Scientist: The surface our nanobody covers is a helical patch with adjoining loops, on an XRE family transcriptional regulator from Alphaproteobacteria.

The target is: MSGRGRLAWNLRLLRGARGLSQETLAVDAGVAAPYLSGIERGVRNPTVDVLDRLAGALGVEIDALLRAPDADDTPPMPLRAGRKPGRPRTPKAGYTG

The starting nanobody is: EVQLVESGGGLVQPGRSLTLSCAASGFTVRKNNVGWYRQAPGKQRELVALIVRYVPLYADSVKGRFTISRDNAKNSIYLQMNSLRPEDTALYYCAKTKKNANAANTSNVDYWGQGTQVTVSS

Predicted complex (target, then binder):
Amino acid sequence: MSGRGRLAWNLRLLRGARGLSQETLAVDAGVAAPYLSGIERGVRNPTVDVLDRLAGALGVEIDALLRAPDADDTPPMPLRAGRKPGRPRTPKAGYTG
Amino acid sequence: EVQLVESGGGLVQPGRSLTLSCAASGFTVRKNNVGWYRQAPGKQRELVALIVRYVPLYADSVKGRFTISRDNAKNSIYLQMNSLRPEDTALYYCAKTKKNANAANTSNVDYWGQGTQVTVSS
Repeated sequence: MSGRGRLAWNLRLLRGARGLSQETLAVDAGVAAPYLSGIERGVRNPTVDVLDRLAGALGVEIDALLRAPDADDTPPMPLRAGRKPGRPRTPKAGYTG
Repeated sequence: EVQLVESGGGLVQPGRSLTLSCAASGFTVRKNNVGWYRQAPGKQRELVALIVRYVPLYADSVKGRFTISRDNAKNSIYLQMNSLRPEDTALYYCAKTKKNANAANTSNVDYWGQGTQVTVSS
């Protein structure tokens, strides 16, 4: 699991265990909510300083954000990929006028 | 059969310390989310501290004063409560919660202990 994958997984797990919304955690950590959403989708590479703020807002040490799952853990379902290839243009049915 | 047996409650003066213990049987504390909840008179049961995959989490009201720990060899968890205040007075429950679920929602608790009373008063 990549570093971004571990971060996304741990943030969802720890935030969820505390019952925090992404918006509330983002405010507490001083980051924009869309940025946090991107971190939890694994599509952002935050700085160490952002990790420090997230850890502080969650009340954990920074290493908790990057800890690998145990061998027995099944990670949360990955976010559904929003990256289906764009549909090929479907021609409109042949109304030829 | 799952059992959670709390001990260590009592009457203490404000500012003092107390350690709660919880002996678990029927599951391993190492592989589960286990923690402490409390219920003050007339209030809903609330999460105090939880261990999630080796990471301790705390309610804001106790952060910095309480420390949760786990002894896997004794299959037990502990709550060290320092700088106790009258508002910490409550019945304290050991609990096992569902993995990957909001632990602040008590419907996600699978098993409760019977509770141990902590009273902080002059």

Colleague: The structures are computed, so every effect on binding is a prediction, not a measurement. Numbering runs sequentially along each chain, without an antibody scheme. Edited residues are always the binder's, and the residues they touch are the target's.

Scientist: Round one pairs P56->L in CDR2 with A101->W in CDR3. P56 grazes G59 and V60, and A101 grazes G16 and A17. Is stronger binding predicted?

Colleague: No, it appears weaker. No reliable pose emerges, so the cause is unclear.

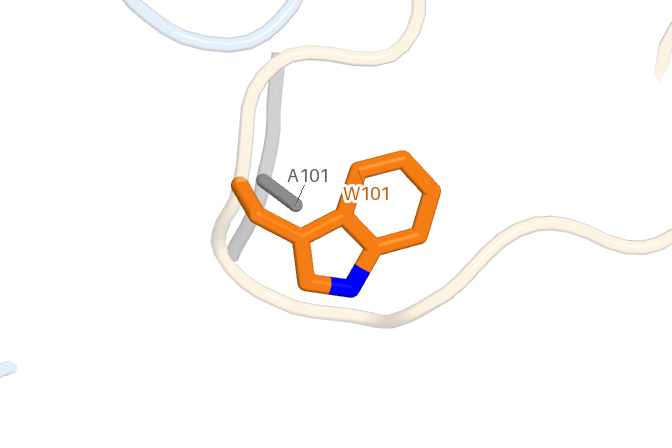
A101->W, with no target residue near enough to draw; close-ups show old side chains gray, new ones orange and target residues blue. Dashes in these pictures mark polar contacts in a single prediction; the text counts only contacts that most of the models share.

Scientist: Is V55->T likely to hurt? This CDR2 valine rests against L14, V60 and A64.

Colleague: No, it is predicted to help, and it enters the working design. Threonine keeps those neighbors, while binder Y54 gains packing and a hydrogen bond with target D70. Its valine-like shape probably preserves the fit.

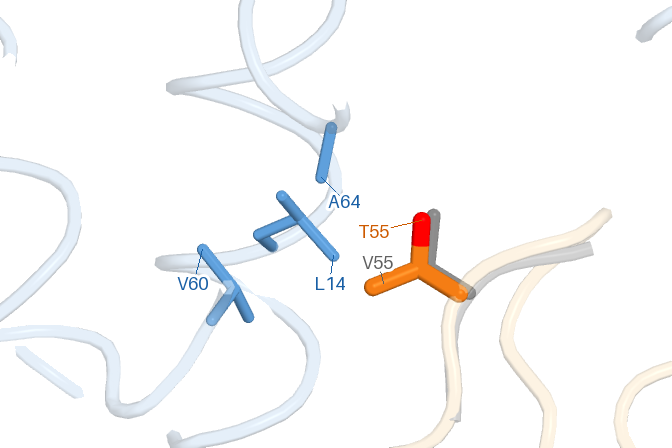
V55->T beside target L14, V60 and A64.

Scientist: P56 skims V60, and CDR3's A103 shares a backbone hydrogen bond with A17. Do P56->M and A103->Y make a stronger binder or a weaker one?

Colleague: A much weaker one, as modeled. Without a dependable pose, neither edit can be singled out.

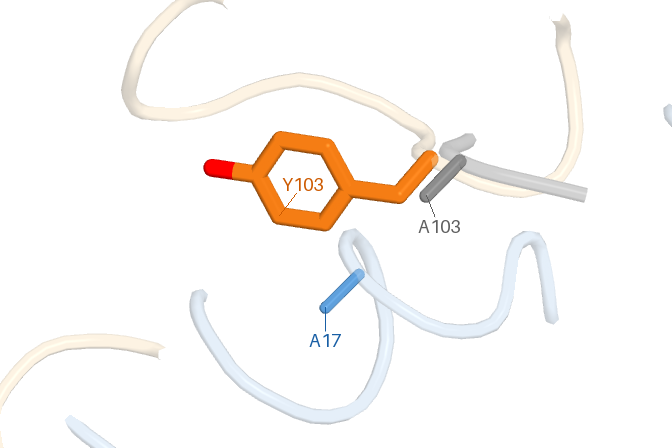
A103->Y beside target A17.

Scientist: In CDR2, R53 touches L13, bonds to A68's backbone and salt-bridges D73, close to positive R67. Y54 touches R67 and hydrogen-bonds D70. Would you keep R53->Q with Y54->H?

Colleague: Keep both; predicted binding improves greatly. Q53 retains L13 and D73 packing and hydrogen-bonds W9 and T74's backbone, while H54 bonds to both D70 and D73. Binder R30, V52 and K99 gain contacts too. Less charge repulsion and better-placed hydrogen bonds may explain it.

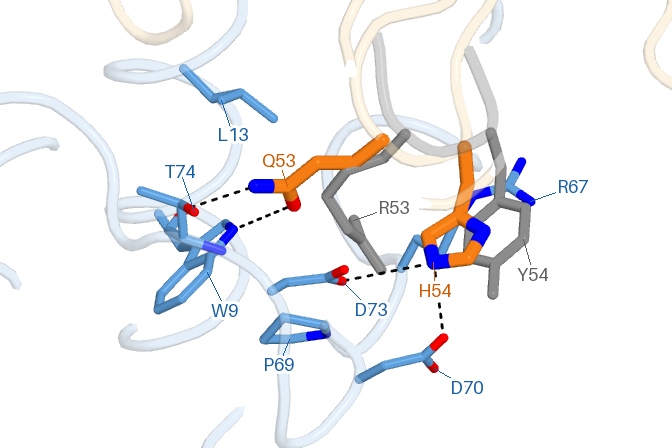
R53->Q and Y54->H among target W9, R67, D70, D73 and T74.

Scientist: What happens with Q53->M and A101->V, replacing that hydrogen-bonding glutamine and the alanine grazing G16 and A17?

Colleague: Predicted binding falls sharply. M53 keeps only L13, V101 stays peripheral, and binder R30 and K99 lose target D73 and T74, respectively. Methionine's lack of a polar amide probably contributes.

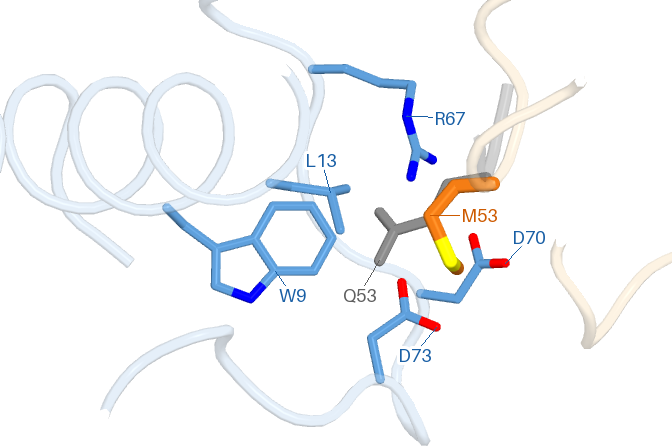
Q53->M near target W9, L13 and D73.

Scientist: Take Q53->E, N100->I, A101->H and N102->D. Besides those Q53 and A101 contacts, CDR3's N100 bonds to the P75 and M77 backbones, and N102 rests on G19. Is stronger binding expected?

Colleague: No, it is predicted to be far weaker. The pose shifts, E53 sits near acidic D70 and D73, and I100 moves to L13. Repulsion and lost hydrogen bonds plausibly outweigh gains such as D102's backbone bond to G16.

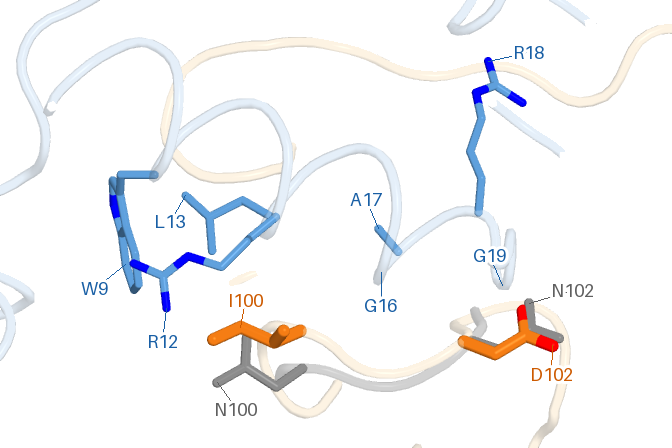
N100->I and N102->D near target L13, G16 and G19.

Scientist: CDR2's L57 lies against L14 and R18. Would L57->W hurt, alongside N100->I, A101->M and N102->W at those same CDR3 sites?

Colleague: Yes, severely, by the prediction. W57 moves to G59, W102 meets R18, and I100 and M101 hardly engage. Binder A103 loses its bond to target A17. Bulkier side chains may keep the loops from seating.

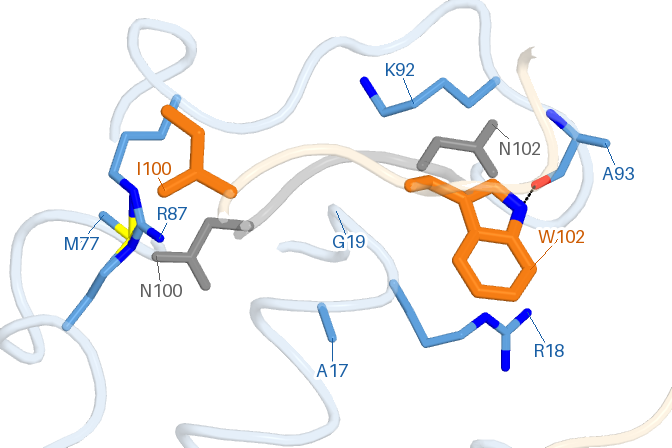
N100->I and N102->W near target R18, G19 and M77.

Scientist: CDR1's R30 salt-bridges D70, D72 and D73, CDR3's K99 bonds to T74, Q53 bonds to W9, and N102 touches G19. Stronger or weaker with R30->K, Q53->R, K99->E and N102->D?

Colleague: Far weaker, as computed. K30 pairs with D72, R53 with D73, E99 with A17's backbone, and D102 touches R18. Losing the bonds to target W9, T74 and P75 may cost more than these contacts return.

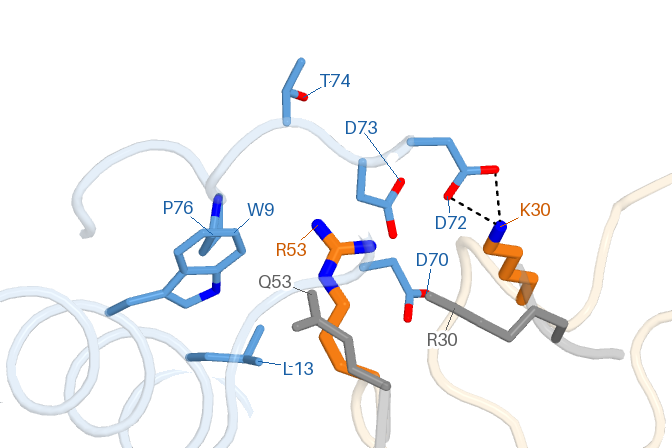
Q53->R and R30->K near target W9, D70, D72 and D73.

Scientist: Keep or drop Q53->L, T55->Y, L57->W and N102->E? Q53 bonds to W9 and T74, T55 and L57 share L14, and N102 meets G19.

Colleague: Drop them; predicted binding suffers badly. Crowding around target L14 is conceivable, but there is no trustworthy pose to show it.

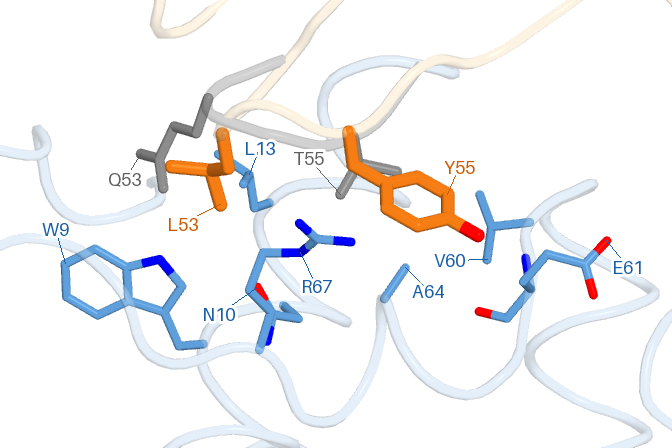
Q53->L and T55->Y overlaid on the earlier pose near target W9, V60 and A64.

Scientist: CDR2's V52 nestles against L13 and A17, beside Q53's bond to W9. What do V52->F and Q53->L do?

Colleague: Expected binding drops steeply, and the pose is uncertain. Phenylalanine may be too large, and leucine cannot make glutamine's side-chain hydrogen bonds.

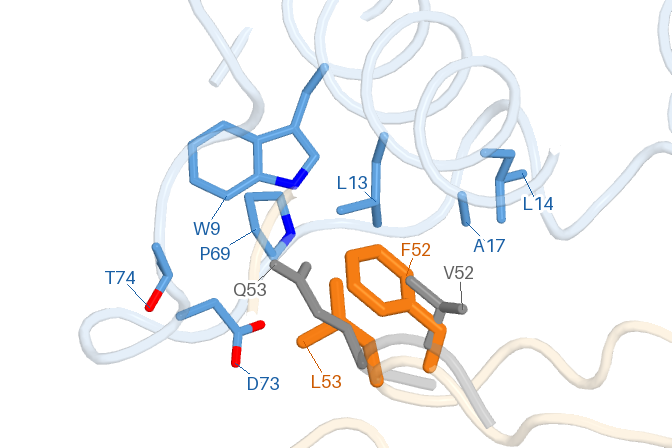
V52->F and Q53->L overlaid on the earlier pose near target W9, L13 and A17.

Scientist: Does L57->F alone, at the L14 and R18 contact, strengthen predicted binding?

Colleague: No, it appears far weaker. F57 adds V60 and Y95, but the pose shifts, and binder Q53 and K99 lose their bonds to target T74. The ring seems to fit only by displacing the binder.

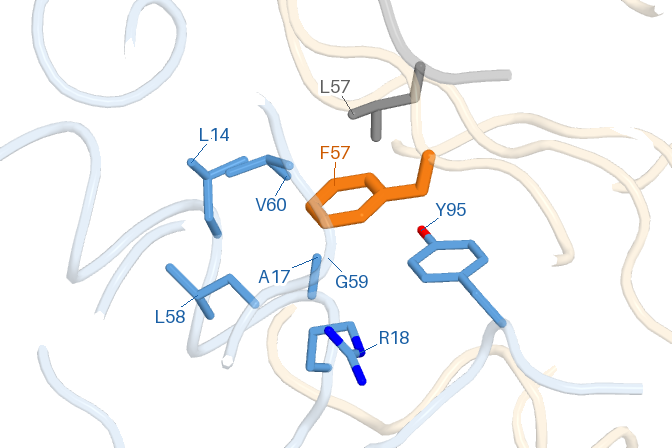
L57->F among target L14, R18, V60 and Y95.

Scientist: N100 holds the P75 to M77 stretch, and N102 touches G19. Are N100->M and N102->L likely to hurt?

Colleague: Yes, a large loss is predicted, with no settled pose. Neither replacement has an amide, which might matter most for bonding to that target backbone.

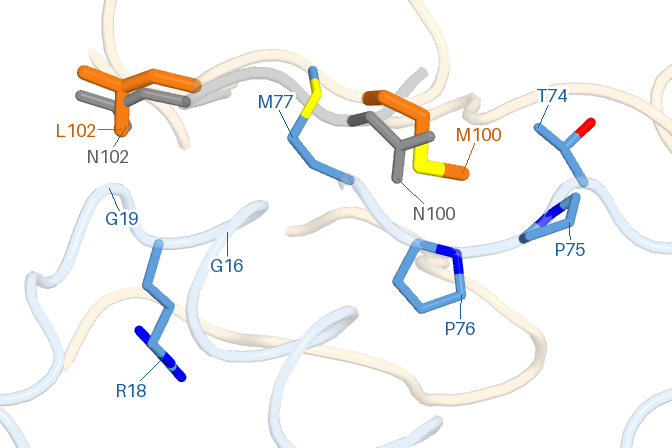
N100->M and N102->L overlaid on the earlier pose near target G19, P75 and M77.

Scientist: R30 and H54 engage the target's acidic loop, while Q53 and K99 bond to T74. Stronger or weaker with R30->K, Q53->R, H54->Y and K99->G?

Colleague: Much weaker, as modeled. The pose moves, and K30 and G99 make no lasting contact. R53 and Y54 still reach the acidic loop, but undoing round four probably contributes.

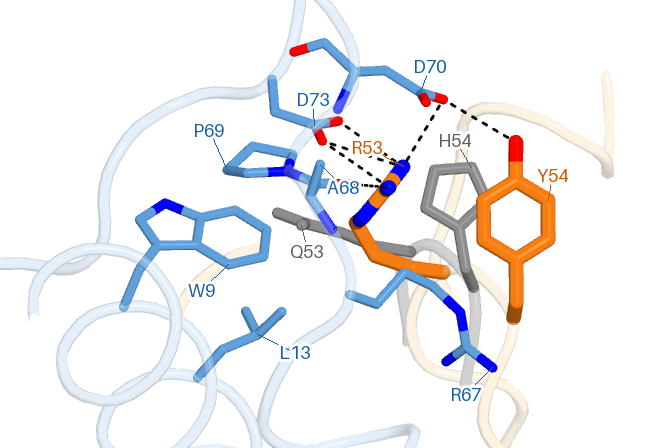
Q53->R and H54->Y near target W9, R67, D70 and D73.

Scientist: R30 has its acidic partners, K99 bonds to T74, and both A101 and CDR3's A104 brush A17. Keep or drop R30->K, K99->P, A101->G and A104->L?

Colleague: Keep them in the working design; predicted binding improves. P99 rests on T74, G101 and L104 remain marginal, K30 has no stable partner, and binder L57 loses target R18. The contacts don't explain the gain, though proline and glycine might favor a suitable CDR3 shape.

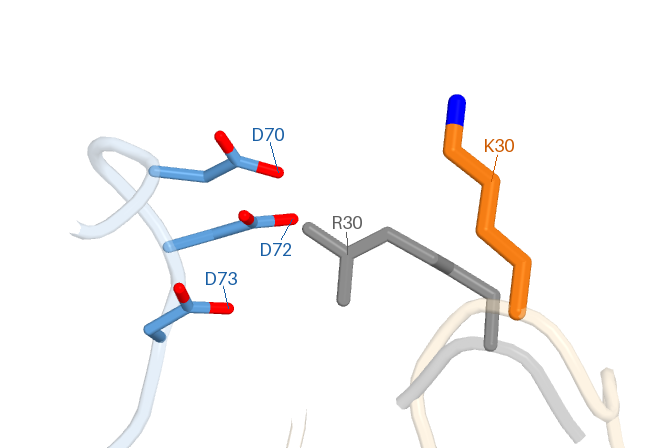
R30->K near target D70, D72 and D73.

Scientist: What happens when K30->R replaces that unpartnered lysine?

Colleague: Predicted binding stays about level, so K30 remains. R30 salt-bridges D72, but competition from water may leave that pairing worth little.

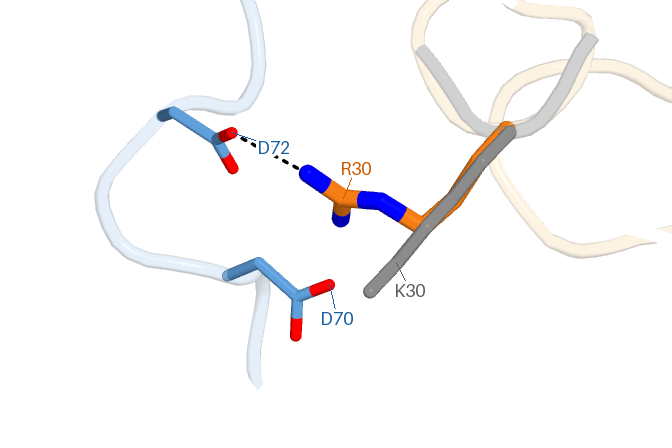
K30->R near target D70 and D72.

Scientist: H54 now hydrogen-bonds R67, D70 and D73, and G101 skims G16, A17 and M77. Are H54->G and G101->S predicted to strengthen binding?

Colleague: No, it appears weaker. G54 has no steady partner, S101 stays peripheral, and binder V52 loses target L14. Removing histidine's bonds is the likelier cause, though it isn't isolated.

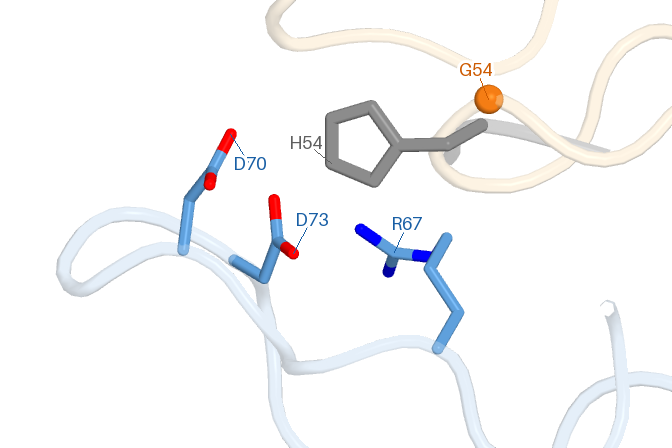
H54->G near target R67, D70 and D73.

Scientist: Would H54->Y and T55->Y hurt, replacing that histidine and the threonine against L14, V60 and A64?

Colleague: Yes, predicted binding suffers greatly. Y54 still bonds to D70 and D73, but the pose shifts and Y55 touches only A64 and R67. Binder V52 and L57 also lose target L14, suggesting tyrosine overfills position 55.

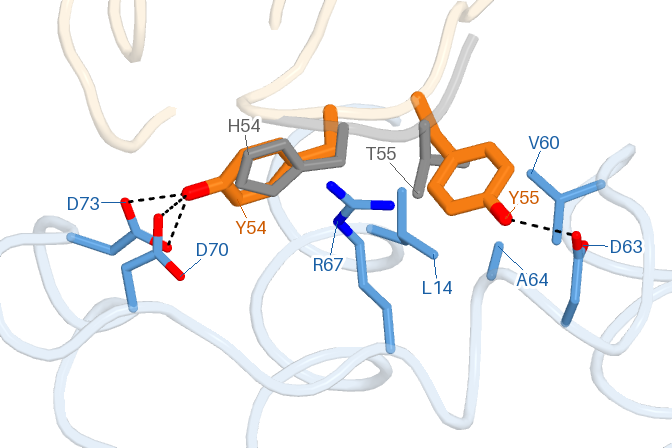
H54->Y and T55->Y near target L14, A64, R67 and D70.

Scientist: Which design ranks best overall?

Colleague: The one carrying R30->K, R53->Q, Y54->H, V55->T, K99->P, A101->G and A104->L. It is predicted to bind far better than the start, with a confidently modeled interface.

Its sequence is: EVQLVESGGGLVQPGRSLTLSCAASGFTVKKNNVGWYRQAPGKQRELVALIVQHTPLYADSVKGRFTISRDNAKNSIYLQMNSLRPEDTALYYCAKTKPNGNALNTSNVDYWGQGTQVTVSS

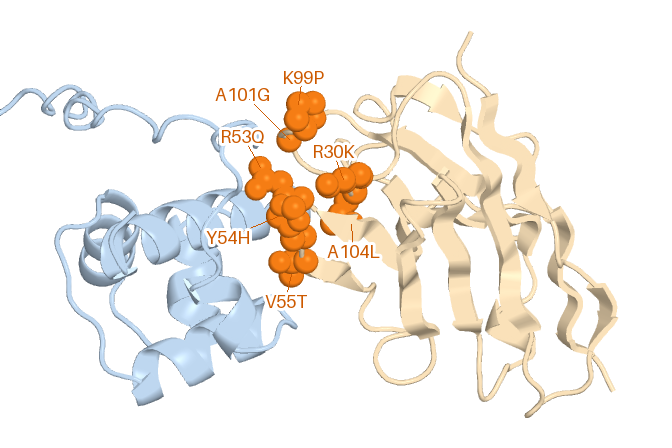
The final complex, with the target pale blue, the binder pale orange and changed side chains as orange spheres.

Scientist: What does this target want from a binder?

Colleague: The predictions favor modestly sized side chains against the helical patch: binder V52, T55 and L57 around target L14. For target W9 and the loop from R67 to T74, which carries both charges, they favor hydrogen-bonding binder residues Q53 and H54.

In CDR3, they favor N100's amide against the target's P75 and M77 backbones, with P99 on T74, N102 on G19 and A103 bonding to A17, though these positions only change in combinations.

Avoid aromatics at binder 52, 55 and 57, charged or hydrophobic replacements at 53, and hydrophobic ones at 100. Every variant introducing these is predicted to bind far more weakly, although only L57->F is tested alone.